The target is a DUF4174 domain-containing protein from Nitrobacteraceae.

Target sequence: MRLRLLTTAILLGAIAMPPASSASPLEKYRWKHRLLVVTGPDDASARRQRRFYDAAKAGMTERQIILLEALDDGVSSHQVRAAVGTDGHRFKVYLIGKDGHTAFASQTPISADDLFKRVDAMPMRRDEMLRDRSKER

Starting minibinder sequence: MRRLRRRLERRVRRMSDRQLMAFIRDLVAREEELERQGDDPDDAAAVELAFEVIVEVRGGIRL

Predicted structure:
Amino acid sequence: MRLRLLTTAILLGAIAMPPASSASPLEKYRWKHRLLVVTGPDDASARRQRRFYDAAKAGMTERQIILLEALDDGVSSHQVRAAVGTDGHRFKVYLIGKDGHTAFASQTPISADDLFKRVDAMPMRRDEMLRDRSKER
Amino acid sequence: MRRLRRRLERRVRRMSDRQLMAFIRDLVAREEELERQGDDPDDAAAVELAFEVIVEVRGGIRL
């Protein structure tokens, strides 16, 4: 009898809140954003990738591309590196689609122009562009 | 630096998106060259300013 009352209290105390644990730090972006994930040391290649991203921010925003840098020894950087499957010793950049899959990876920085060509070839991006054209009417 | 900034602002405002993309590529290439050669800090500062102007004036490129 009393154990079931405690179970009910635990259910209320379970707080309908999801546990804070997430299998991947990238999951919160799924179906909302594309990711440009930059890994390796905070070196010249990482700075160049940041240059391309920042200088093309309007196009990144339009395509819902978020820059995610994993360049230090912090816990979140380790989790990001584990999620994309790199040890982080050398520069590597990943384009991750809204479905959470890696669409492209490179050991050298990618220009915004080349990145946009790759994103604009994605079926989900093509559908977005068609919907956006309808709104401009 | 104020005069250079104003000239960069006017130039960047007039660029097409295609011209701006080419300019960004040239700036990145120039920055790479400066890093290899250990060039004049004034040249490095001018490159930094150009990136700042692009972000401030245009907010980015749409293609």

All structures and effects on binding described here are computed, and none has been tested experimentally.

## Variant 1: position 60

If binder Gly60 is changed to Lys, binding is likely to be better than in the starting design. In the binder's C-terminal loop, glycine grazes target Ala55 through Ala58, whereas lysine grazes only Ala58. Binder Gly59 also loses its backbone hydrogen bond to that residue, so the contacts do not explain the gain. This variant becomes the current lead.

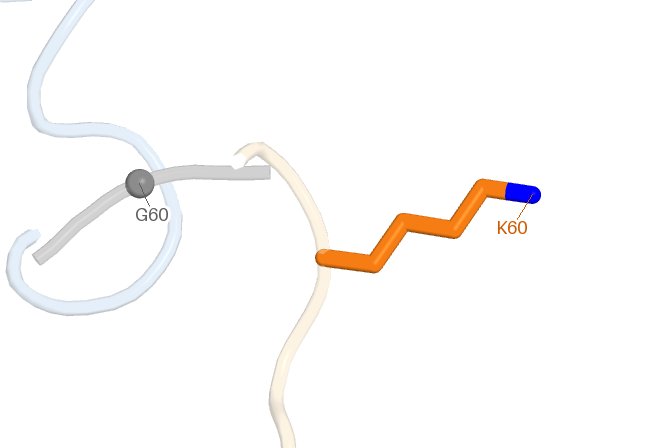
Gly60 to Lys, with the old residue gray and the new one orange; target residues would be blue, but none is near enough to draw. Here and below, any dashes link polar atoms that lie close in one sampled model; some don't hold up in repeat predictions, and the text doesn't count them.

## Variant 2: positions 25, 31 and 59

After Arg25 to Asp, Glu31 to Met and Gly59 to Pro, the binder is predicted to hold the target far more loosely than the current lead does. No reliable complex emerges. In the binder's second helix, Arg25 normally hydrogen-bonds to target Ser111 and forms salt bridges with Asp113 and Asp114, while Glu31 pairs with target Arg51. Reversing one charge and removing the other probably hurts, though the loop proline may contribute.

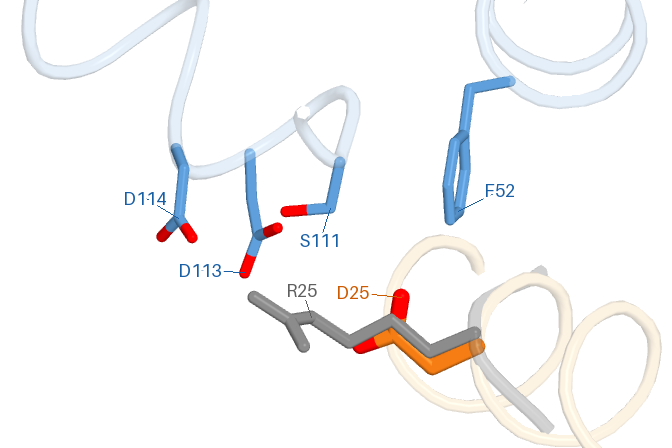
Arg25 to Asp, overlaid on the current lead's pose beside target Phe52, Ser111, Asp113 and Asp114.

## Variant 3: position 59

The Gly59 to Ile change severely compromises predicted affinity. The loop glycine lightly touches target Lys57 and Ala58; with isoleucine, the binder's placement becomes uncertain. A branched side chain may crowd the target helix or forbid a turn that glycine allows.

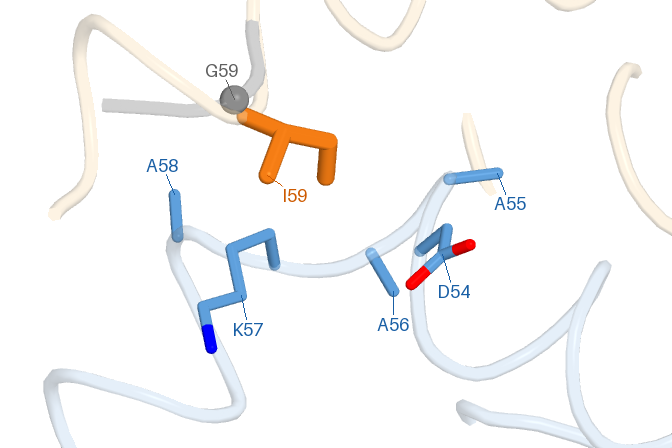
Gly59 to Ile, overlaid on the current lead's pose beside target Asp54 through Ala58.

## Variant 4: positions 36, 37 and 55

What Arg36 to Asn, Gln37 to Asp and Val55 to Arg do together is sharply reduce predicted binding. No dependable binding mode remains. Of the original residues, only Val55 in the binder's third helix makes steady contact, against target Asp54. Arginine could complement that charge but may be too bulky, and its effect is not isolated.

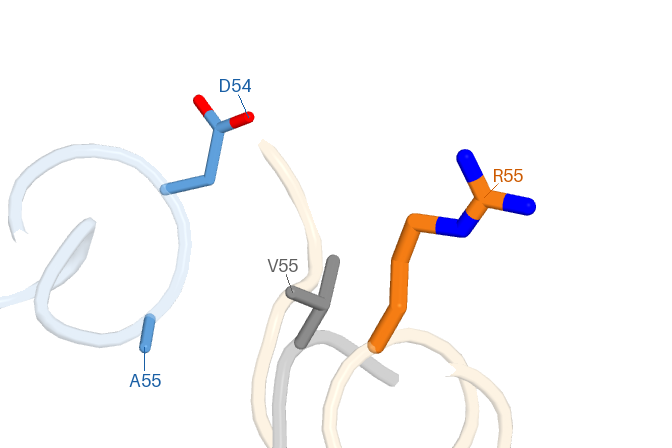
Val55 to Arg, with target Asp54 and Ala55.

## Variant 5: positions 28, 51 and 58

In models of the complex, the variant with Val28 to Leu, Phe51 to Tyr and Arg58 to Asp binds far less favorably than the current lead. Before the changes, binder Val28 rests against target Arg48 and Phe52, binder Phe51 against target Arg51 and Ala55, and binder Arg58 just reaches target Ala58. The variant cannot be placed reliably. Enlarging two packed side chains may spoil their fit, although the charge reversal could also matter.

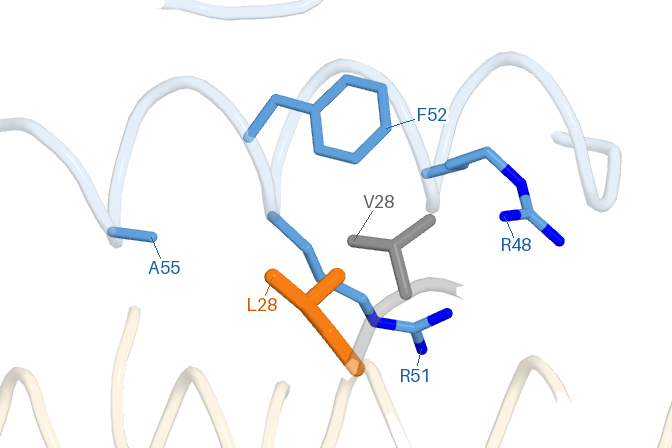
Val28 to Leu, with target Arg48, Arg51, Phe52 and Ala55.

## Variant 6: position 21

If Met21 is changed to Tyr, binding is likely to be much poorer. This second-helix methionine lies against target Ala56 and Asp113, and the tyrosine variant yields no trustworthy complex. The site seems to suit a flexible side chain better than a broad, rigid ring.

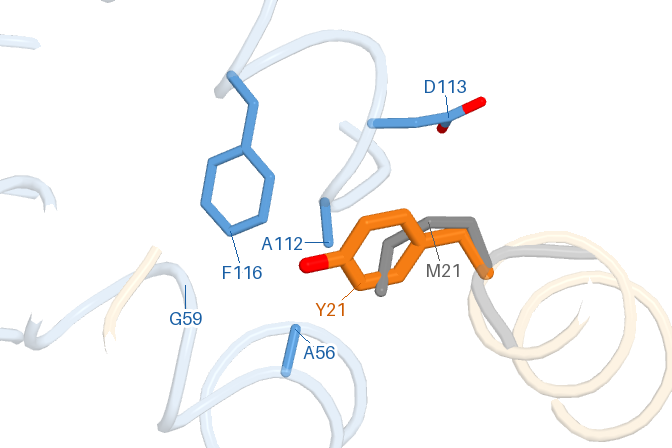
Met21 to Tyr, overlaid on the current lead's pose beside target Ala56, Gly59, Ala112, Asp113 and Phe116.

## Variant 7: positions 51, 55 and 60

After Phe51 to Gln, Val55 to His and Lys60 to Trp, the binder is expected to hold on much more loosely than the current lead. Its position on the target is unresolved. The first two changes put polar groups where nonpolar ones meet target Arg51, Asp54 and Ala55. Lost packing is a plausible cause, but the loop tryptophan cannot be excluded.

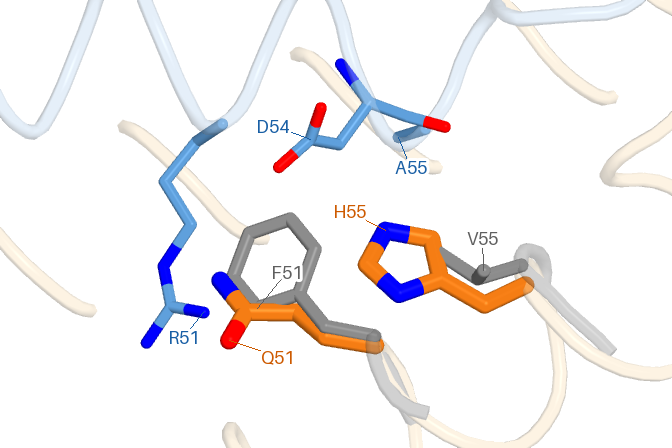
Phe51 to Gln and Val55 to His, overlaid on the current lead's pose beside target Arg51, Asp54 and Ala55.

## Variant 8: positions 24, 25 and 63

The combination of Ile24 to Leu, Arg25 to His and Leu63 to Asn greatly compromises computed affinity. Binder Leu24 keeps target Phe52 and Ala55 but loses Ala56. His25 makes a hydrogen bond to target Asp113 in place of arginine's salt bridges and Ser111 contact. Position 63 has no lasting partner either way.

The binder also shifts, separating its Met21 from target Ala56 and its Phe51 from target Ala55. Weaker charge pairing and looser packing probably both contribute.

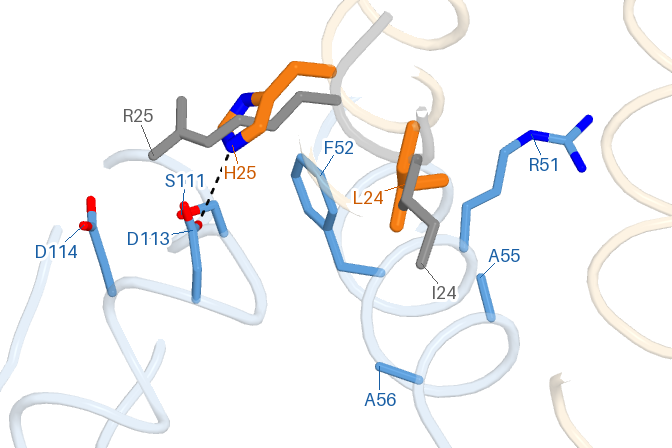
Arg25 to His and Ile24 to Leu, with target residues including Phe52, Ala55, Ala56, Ser111, Asp113 and Asp114.

## Variant 9: positions 32, 59 and 60

The net effect of Glu32 to Asp, Gly59 to Pro and Lys60 to Gly is a large drop in predicted binding. Binder Glu32 ordinarily leans on target Arg48 and forms a salt bridge with it, while both loop residues skim target Ala58. The new contacts cannot be established. The shorter acid, the stiffer backbone at 59 and the removal of the favorable Lys60 could each play a part.

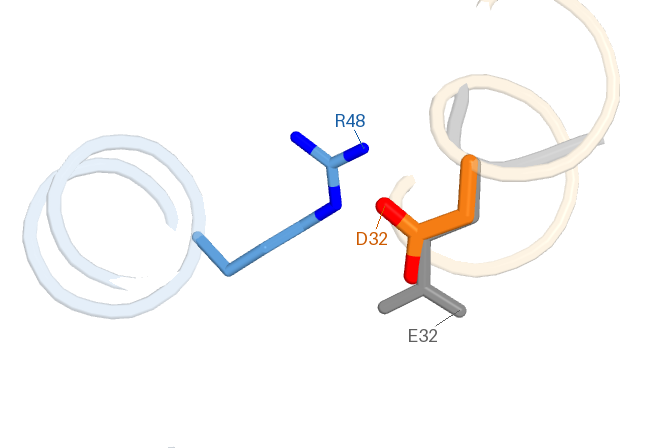
Glu32 to Asp, overlaid on the current lead's pose beside target Arg48.

## Variant 10: position 25

In the modeled complex, the Arg25 to Pro variant binds far less favorably than the current lead. It has no convincing placement. Proline cannot reproduce arginine's bonds to target Ser111, Asp113 and Asp114, and it probably also distorts the binder's second helix.

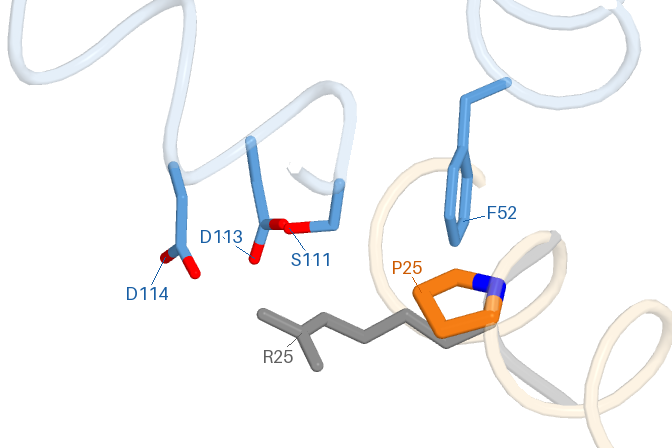
Arg25 to Pro, overlaid on the current lead's pose beside target Phe52, Ser111, Asp113 and Asp114.

## Variant 11: position 32

If Glu32 is changed to Trp, binding is likely to be far poorer. Tryptophan cannot keep the salt bridge to target Arg48, and no reliable arrangement is found. Its large ring may not fit beside that arginine.

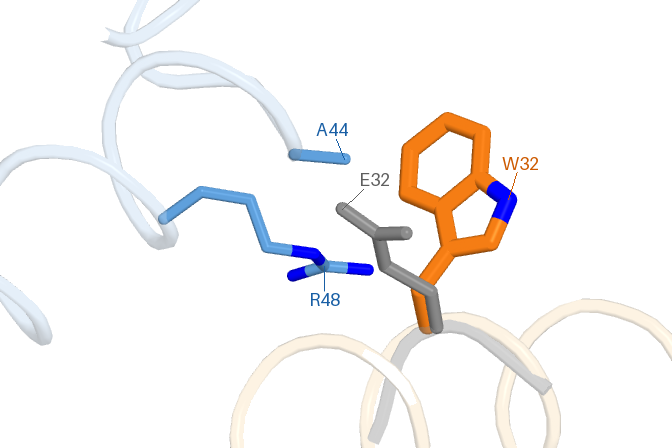
Glu32 to Trp, overlaid on the current lead's pose beside target Ala44 and Arg48.

## Variant 12: position 55

After Val55 to Tyr, the binder's predicted hold is much looser than the current lead's. Valine sits against target Asp54, whereas tyrosine leaves the complex poorly defined. Space appears limited here, which would also fit the variants containing arginine or histidine at this position.

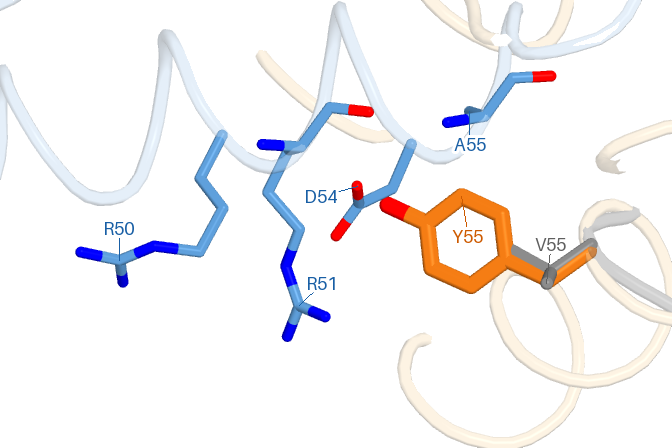
Val55 to Tyr, overlaid on the current lead's pose beside target Arg50, Arg51, Asp54 and Ala55.

## Variant 13: position 61

The Ile61 to Pro change compromises predicted affinity. The loop isoleucine brushes target Ala58 and Thr61. With proline, the binder sits differently, and the residue only grazes target His101. The restricted backbone may redirect the loop in this sequence. Variant 1 remains the current lead.

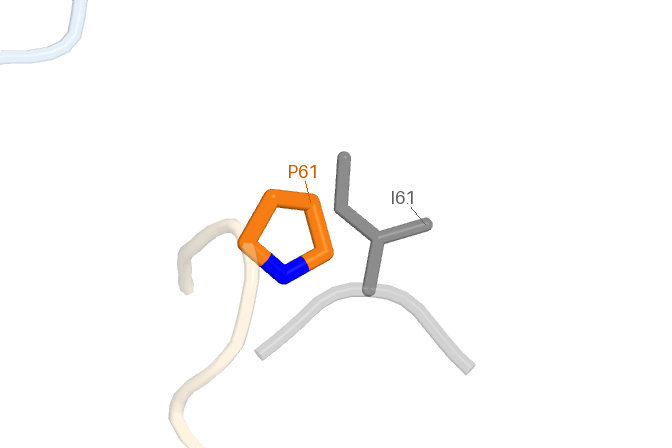
Ile61 to Pro, with the old binder overlaid on the new pose and no target residue near enough to draw.

## Variant 14: position 32

What Glu32 to Ala does is strongly boost predicted binding. The salt bridge and packing with target Arg48 give way to a light touch, and binder Val55 no longer rests on target Asp54. These losses do not explain the gain. A small, helix-favoring residue may let the binder settle more comfortably, consistent with the poor result for tryptophan. The current lead now carries Ala32 and Lys60.

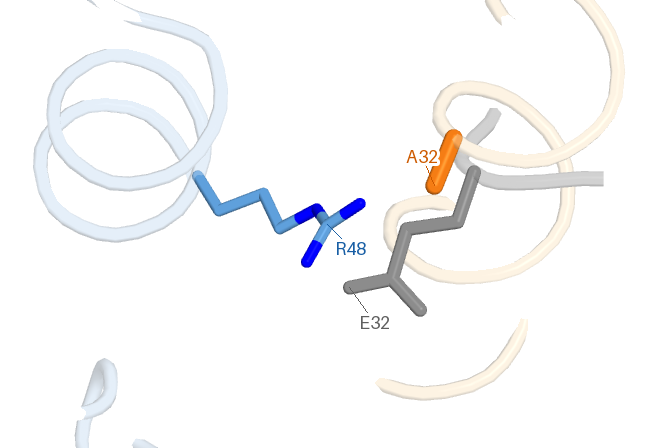
Glu32 to Ala, with target Arg48.

## Variant 15: position 61 with Ala32 present

In models of the complex, adding Ile61 to Pro to the current lead makes binding far less favorable. Isoleucine now lies against target Thr61, while proline finds no stable partner and the binder sits differently. As in variant 13, proline introduced alone may steer the loop away from the target helix.

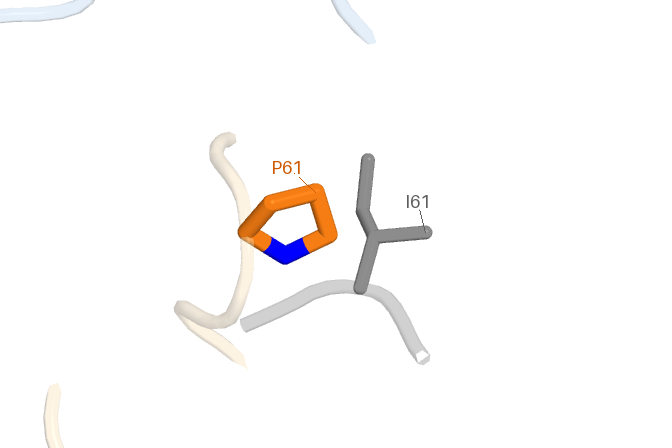
Ile61 to Pro in the Ala32 background, with the old binder overlaid on the new pose and no target residue within drawing range.

## Variant 16: positions 39, 61 and 63

If Asp39 to Gly, Ile61 to Pro and Leu63 to Arg are made together, binding is likely to be better. Pro61 nestles against target Ala58 as well as Thr61, isoleucine's partner. Binder Arg63 just reaches target Glu136, where leucine has no steady contact. Position 39, in the loop between the second and third binder helices, has no steady target contact before or after.

Since proline alone is unfavorable, one or both companion changes apparently compensate, perhaps through flexibility or added net positive charge. All three changes are kept.

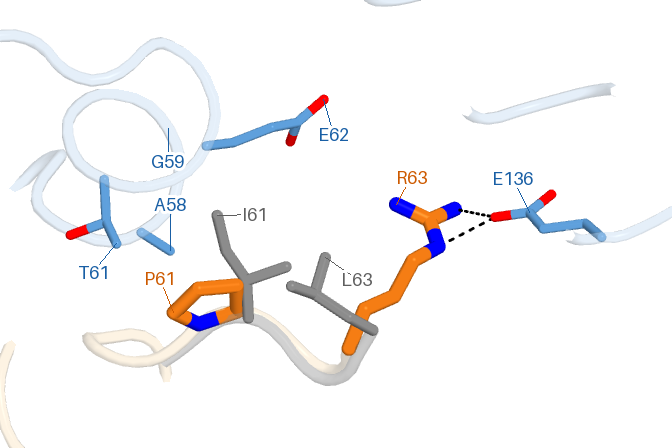
Ile61 to Pro and Leu63 to Arg, with target Ala58, Gly59, Thr61, Glu62 and Glu136.

## The resulting design

Variant 16 is the best overall, with predicted binding far better than the start. It carries Glu32 to Ala, Asp39 to Gly, Gly60 to Lys, Ile61 to Pro and Leu63 to Arg, and its interface is modeled with confidence.

Final sequence: MRRLRRRLERRVRRMSDRQLMAFIRDLVAREAELERQGGDPDDAAAVELAFEVIVEVRGKPRR

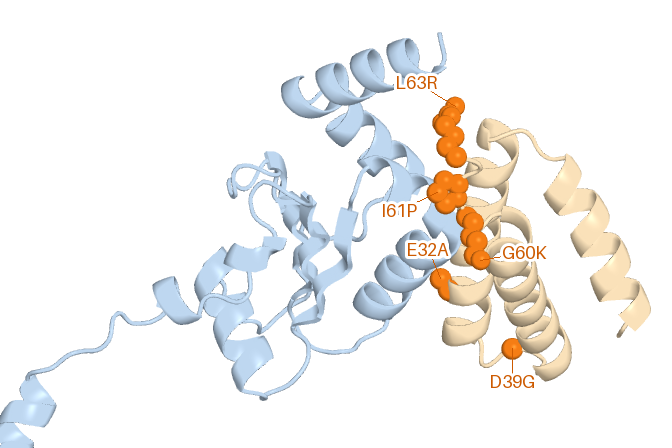
The whole final complex, with the target pale blue, the binder pale orange and side chains that differ from the start as orange spheres.

## What the predictions favor

The predictions favor a nonpolar center on the binder's second and third helices. Binder Ile24, Val28, Phe51 and Ile54 together cover target Phe52, Ala55 and their neighbors, while Met21 meets target Ala112, Asp113 and Phe116. Complementary charges surround this center: binder Arg25 pairs with target Asp113, binder Glu31 and Glu48 with target Arg51, and binder Glu35 with target Arg47 and Arg48. Of these binder residues, only Met21 and Arg25 are changed singly, so support for the rest is less direct.

Alanine is favored at binder position 32, even at the cost of a salt bridge, as are Gly59 and Lys60 in the loop. Pro61 is favored only in company with Gly39 and Arg63. The predictions argue against bulky rings at 21, 32 and 55, isoleucine at 59, giving up arginine at 25, and introducing proline at 61 on its own.